The target is a hemerythrin domain-containing protein from a Vulcanimicrobiota bacterium.

Target sequence: MQIDTTLLPARGNDAAEILRNDHNVIKSLLRDLTTASGSQRQRVMEQLKGVLTIHNATEENLVYPALNKVAGSKMEADHLYHETAEADVLLFELDSMLKESDSSDFGAKAEKFQKAVLAHIDEEENKALPRLQENADPEKARALTESVREFRNALHFETTAV

Starting binder sequence: MEELLEDLEILKEFPDEDNEDLKEFIKFILDAIRYFEKGDNKPIKELLKKFKGSDDPEVLRLMHFLIFVLLAR

Folding the sequences together gives this model.
């Protein structure tokens, strides 16, 4: 399993800032994917797979459980889990098309994937993250941030162990 | 892959009886991986299509790990 944790360092002063910085990387790669052709598609796909694996695992294991504990946010947390799963399936399908040298629907599916991920990011940044920040005391906010950093460090250790 | 398969065998043998979606997912995932390794992606695609709408975060997290392992191959 190849994970390049240098693609997505935990940059930011708190968990929300770290995630917004992650989102900027993801948005750039999505733009590259939808404009790429030929061998560029494979290069961008390899970066996206690494980045999304790290980012989505962080959210599913740490961020969405924290949101789920905020009163009135269970439905939004469940919705975010569902959107991530839909995006993962699209990513798998795009990767399969490249491995099978099937480019007939790649452009259209890449645009569908970008739209889904951008809508998911927008919901997080404008609804879920603000709600989490508004309802977390400073100690819980610090604990979440520390957990995100520890999670990223644990991933890095596994990829550098030989 | 070996660690994922080992974890899945443990979960199949010692299921969380309160989580029917997770139990059903684990039941089929091992066979789907076996077909995938033989070059037949149809069982994996059917599994993903069936469970991407699950309400259970544990199913969705395991599906994410499955997809990631498959993507790395």
């Amino acid at each position: 399993m190849q994970i390049d944790t240098t693609l997505l360092p935990a940059r930011g002063n708190d968990a929300a800032e770290i995630l917004r910085n992650d989102h900027n990387v993801i948005k750039s790669l999505l733009r590259d994917l939808t404009t790429a052709s030929g061998s560029q598609r494979q290069r961008v796909m390899e970066q996206l797979k690494g980045v999304l694996t790290i980012h989505n695992a962080t959210e599913e294991n740490l961020v969405y459980p924290a949101l789920n504990k905020v009163a009135g946010s269970k439905m939004e947390a469940d919705h975010l889990y569902h959107e991530t799963a839909e995006a993962d399936v699209l990513l798998f399908e795009l990767d399969s098309m490249l491995k099978e040298s099937d480019s007939s629907d790649f452009g259209a599916k890449a645009e569908k994937f970008q739209k889904a991920v951008l809508a998911h990011i927008d919901e997080e940044e404008n609804k879920a993250l603000p709600r989490l920040q508004e309802n977390a005391d400073p100690e819980k906010a610090r604990a979440l941030t520390e957990s995100v950093r520890e999670f990223r460090n644990a991933l890095h250790f596994e990829t550098t162990a030989v | 892959m070996e660690e994922l398969l080992e974890d899945l065998e443990i979960l199949k043998e010692f299921p969380d009886e309160d989580n029917e979606d997770l139990k059903e997912f684990i039941k089929f995932i091992l066979d789907a991986i076996r077909y995938f390794e033989k070059g037949d992606n149809k069982p994996i695609k059917e599994l993903l299509k069936k469970f991407k709408g699950s309400d259970d975060p544990e199913v969705l997290r395991l599906m994410h790990f499955l997809i990631f392992v498959l993507l790395a191959r």

All structures and binding effects described here are computed predictions, not laboratory measurements.

## Mutant 1

Is the binder with P57K and L70K predicted to bind better, worse or the same as the starting design? Worse. Both mutations add positive charge to its fourth helix. Neither design has a reliable position on the target, so contacts cannot explain the drop, and the start remains the running best.

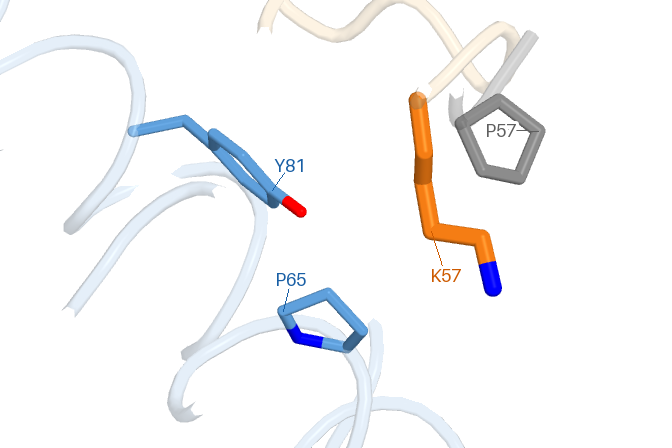
P57K near target P65 and Y81, with the old binder laid onto the new pose, the old side chain gray, the new one orange and target residues blue. In every panel, a dashed line is a polar contact in that particular model; the text follows the consensus of the predictions, so the two can differ.

## Mutant 2

Is L71N likely to reinforce the interaction? No, it likely undermines it. A hydrophobic leucine near the end of helix 4 becomes a polar asparagine, which is less suited to helices. Either property could matter, but the model offers no dependable contacts to check.

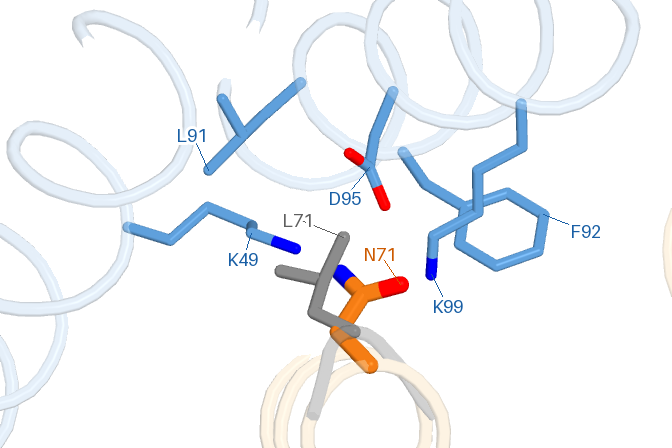
L71N with target K49, L91, F92, D95 and K99.

## Mutant 3

Is binding expected to be tighter or looser after L60F and L71R? Looser. Helix 4 trades two leucines for an aromatic ring and a positive charge. The binder's placement stays uncertain, and the two effects cannot be separated.

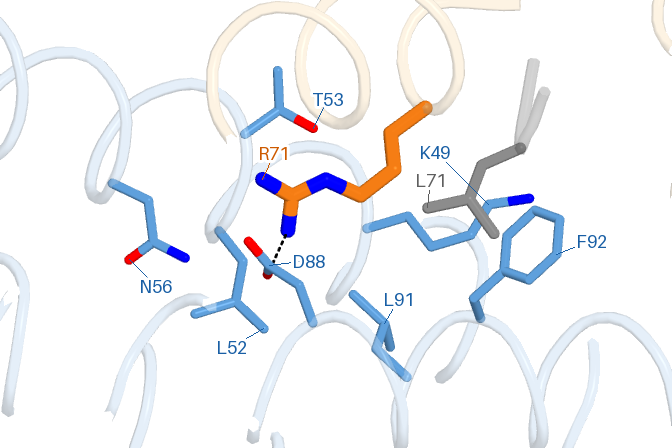
L71R with target K49, L52, T53, N56, D88, L91 and F92.

## Mutant 4

Is predicted binding better after L48M and L60M, or not? No, it's worse. Methionine keeps these positions in helices 3 and 4 hydrophobic but is more flexible than leucine. Even this mild exchange fares badly, with no trustworthy interface to show why.

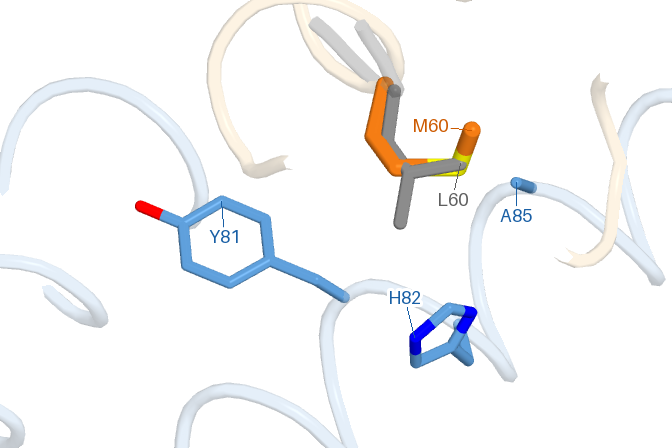
L60M with target Y81, H82 and A85.

## Mutant 5

Do I67V and L71H help, hurt or leave predicted binding alone? They hurt. One shortens a helix 4 side chain and the other introduces a polar ring. Docking remains unresolved, but all three replacements for binder L71 are more polar and appear in poorer mutants, which may indicate a preference for a hydrophobic residue.

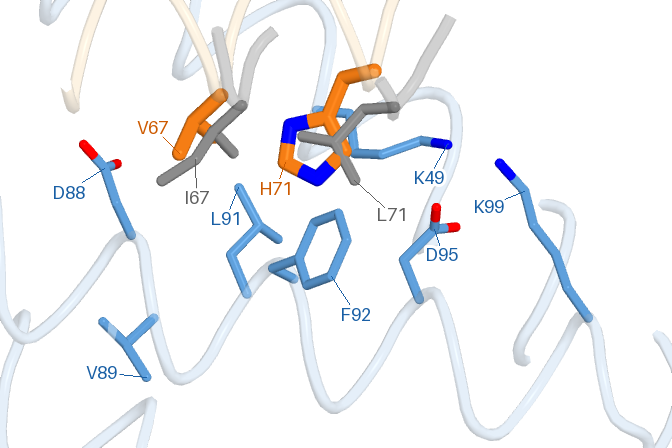
L71H and I67V with target K49, D88, V89, L91, F92, D95 and K99.

## Mutant 6

With R61H and I67K, is modelled binding better, worse or the same as the running best? Worse. Helix 4 gives up an arginine and gains a lysine in place of a hydrophobic residue. Without a credible bound arrangement, the cause is unclear.

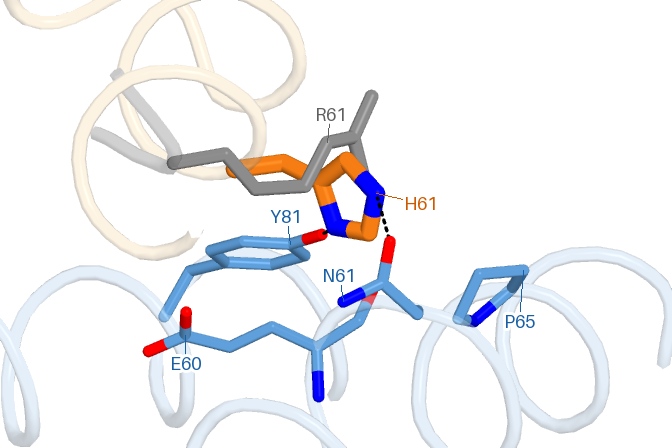
R61H with target E60, N61, P65 and Y81.

## Mutant 7

Are H64Y and R73E likely to strengthen the interaction? No, they likely weaken it. The first enlarges a ring on helix 4, and the second reverses the charge of the binder's last side chain. No contacts are firm enough to account for the result.

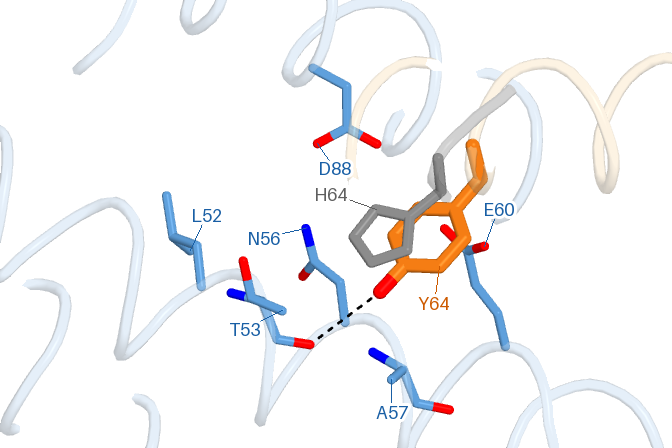
H64Y with target L52, T53, N56, A57, E60 and D88.

## Mutant 8

Do M63I and H64V make predicted binding tighter or looser? Looser. They put two beta-branched residues side by side in helix 4. Such residues tend to destabilize helices, though this is only a guess while the binder has no settled place on the target.

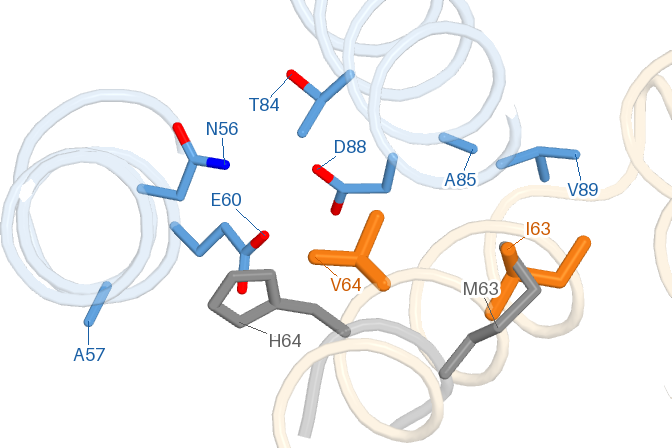
H64V and M63I with target N56, A57, E60, T84, A85, D88 and V89.

## Mutant 9

Is binding expected to improve after K52Y and I67N? No, it gets worse. Helix 3 loses a positive charge and helix 4 a hydrophobic side chain. Every mutant that makes binder I67 smaller or more polar has fallen behind, but always with a second mutation and without a reliable interface.

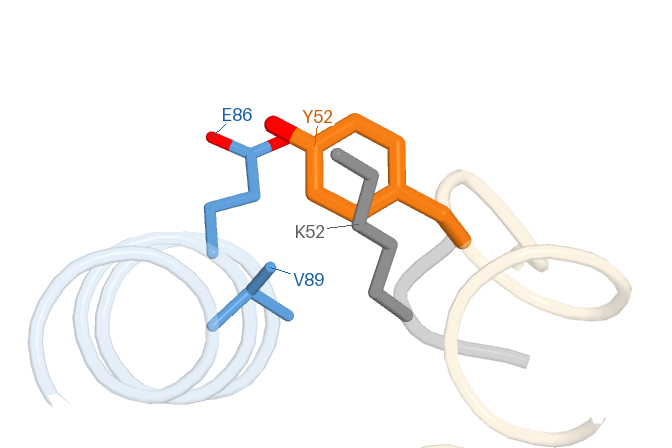
K52Y with target E86 and V89.

## Mutant 10

Are L60F and R73S predicted to help, hurt or be neutral? They hurt. Helix 4 gains a bulky ring and the binder's tail loses its arginine, with docking still uncertain. L60F has now appeared in two poorer mutants, though never alone. The starting design is still the running best.

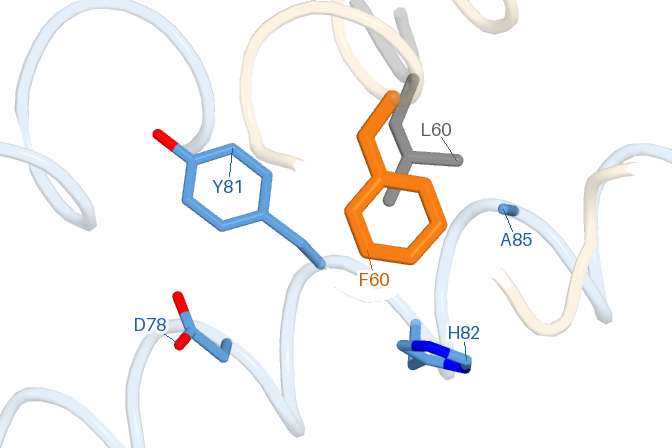
L60F with target D78, Y81, H82 and A85.

## Mutant 11

Is the K45L mutant predicted to bind better, worse or the same as the running best? Better, and K45L is carried forward. The binder previously had no reliable placement, whereas L45 on helix 3 now rests against target E93.

Lysine might seem the natural partner for a glutamate, but glutamate also has a nonpolar stem that leucine can lie along. That packing may help the binder settle. With only one mutation, the gain belongs to K45L.

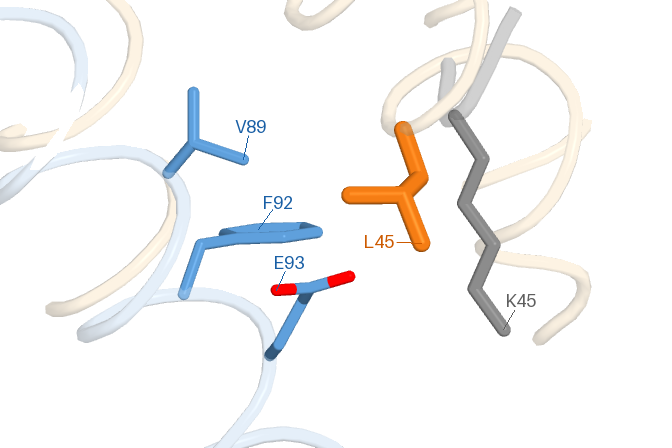
K45L with target V89, F92 and E93.

## Mutant 12

Are L48F and H64M likely to reinforce the interaction? Yes, by a large margin, and this mutant becomes the running best.

On helix 3, F48 lies against target F92 as L48 did, now pairing two aromatic side chains. On helix 4, H64 made hydrogen bonds to target D88 and the backbone of T53 and A57, while touching T53, N56, A57 and E60. M64 gives up those bonds, keeps E60 and reaches target T84 and A85.

Elsewhere, binder L60 gains contact with target H82, and binder I67 with V89 and F92. Binder N41, K49 and P57 lose their packing against target F92, V89 and Y81, respectively. A better nonpolar fit may outweigh the lost hydrogen bonds, but neither mutation can be credited alone.

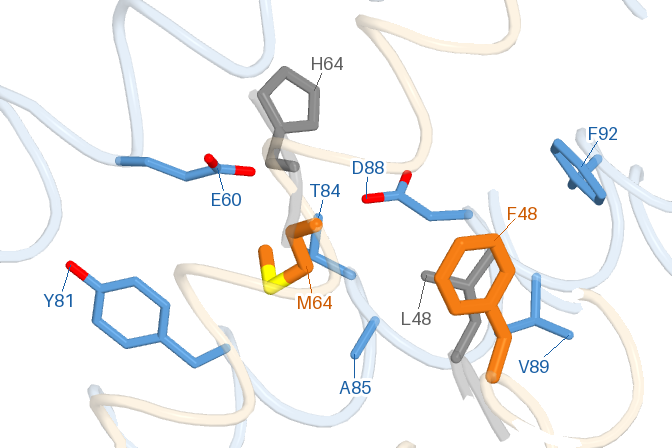
H64M and L48F with target E60, Y81, T84, A85, D88, V89 and F92.

## Mutant 13

Is modelled binding tighter or looser after M64Y and F68V? Much looser, so neither is kept.

Y64 leaves methionine's partners, target T84 and A85. It sits against target N56, A57 and E60 and hydrogen-bonds to the backbone of T53 and A57, much as histidine did. One helical turn along, F68 covered target L52, T53, D88 and L91, while the smaller V68 reaches only T53. Binder I67 also loses target V89. The new hydrogen bonds apparently cannot repay the lost packing, though each mutation's share is unknown.

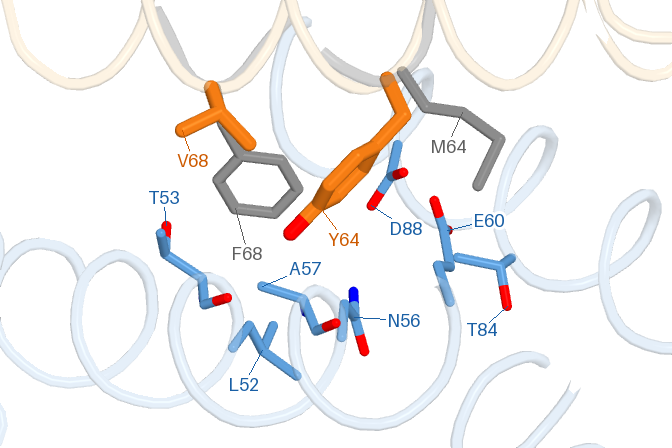
M64Y and F68V with target L52, T53, N56, A57, E60, T84 and D88.

## Mutant 14

Is predicted binding better after G53K, or not? Not better; it's about the same, and the running best keeps its glycine. In the loop between helices 3 and 4, both glycine and lysine only graze target H82. The longer, charged side chain seems to find nothing useful at this edge.

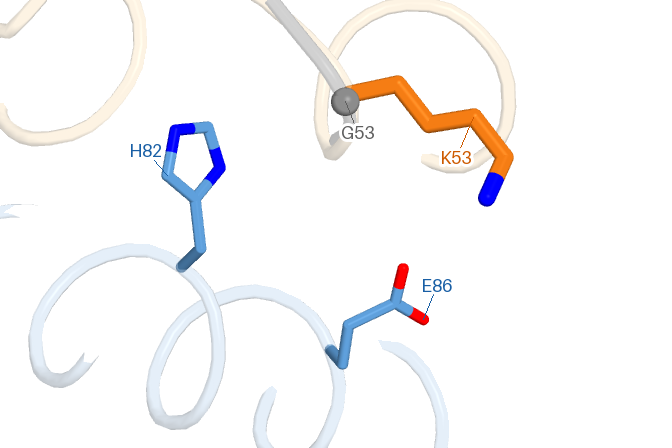
G53K with target H82 and E86.

## Mutant 15

Do F48H and K52I help, hurt or make no difference to expected binding? They hurt badly, and both are dropped.

Binder F48 lay against target F92, and binder K52 against target E86 and V89. With both helix 3 residues replaced, the model can no longer place the binder reliably. Histidine is probably too polar a partner for F92, and isoleucine offers no positive charge to E86. Either or both could be responsible.

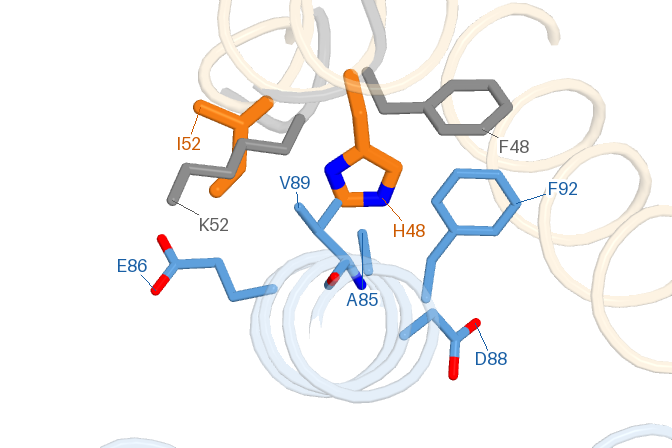
K52I and F48H with target A85, E86, D88, V89 and F92, the mutant laid onto the earlier design's pose.

## Mutant 16

With D40N and P57V, is predicted binding better, worse or the same as the running best? Better, and both are carried forward.

Binder loop position 40 has no lasting target contact as either aspartate or asparagine. P57, at the start of helix 4, had none either, but V57 nestles against target D78 and Y81. Binder R61 also gains a hydrogen bond to the backbone of target E60. Valine's compact nonpolar side chain plausibly extends the interface, although removing the charge at position 40 may contribute too.

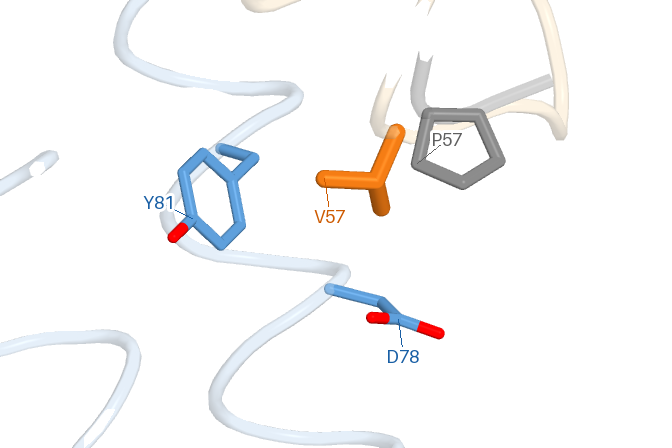
P57V with target D78 and Y81.

## What the target favors

Mutant 16 is the best overall. It carries D40N, K45L, L48F, P57V and H64M, has a confidently modelled interface and is predicted to bind far better than the start.

Final binder sequence: MEELLEDLEILKEFPDEDNEDLKEFIKFILDAIRYFEKGNNKPILELFKKFKGSDDVEVLRLMMFLIFVLLAR

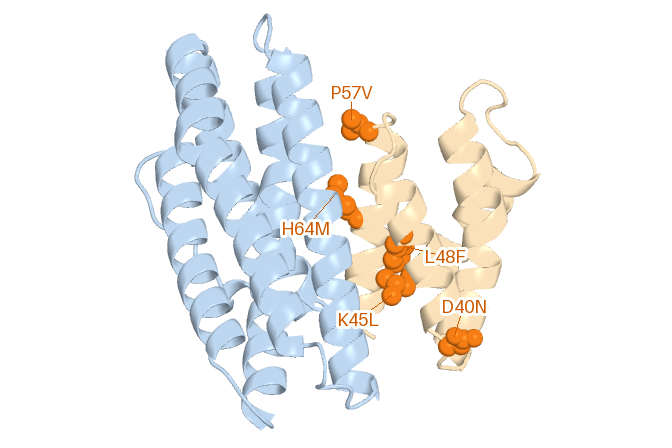
The whole final complex, with the target pale blue, the binder pale orange and side chains that differ from the start as orange spheres.

The predictions favor a broad hydrophobic face built mainly from binder helices 3 and 4. Its hub is target F92, surrounded by binder F36, I44, L45, F48, I67, L70 and L71. Leucine at 45 is the one gain shown in isolation, and phenylalanine at 48 belongs to the largest.

Along helix 4, the favored side chains are valine at 57 and leucine at 60 against target Y81, methionine at 64 against target E60, T84 and A85, and a large ring at 68 against target L52, T53, D88 and L91.

Polar residues complete the modelled interface. Binder K49 and K52 form salt bridges with target E93 and E86. Binder N41 hydrogen-bonds to target S96, and binder R61 to target N61 and the E60 backbone.

The predictions argue against polar residues at binder positions 48, 67 and 71, shrinking F68, replacing K52 and trading the packing of M64 for hydrogen bonds. These cautions are tentative: most come from paired mutations, and those at 67 and 71 from designs with no reliable placement on the target.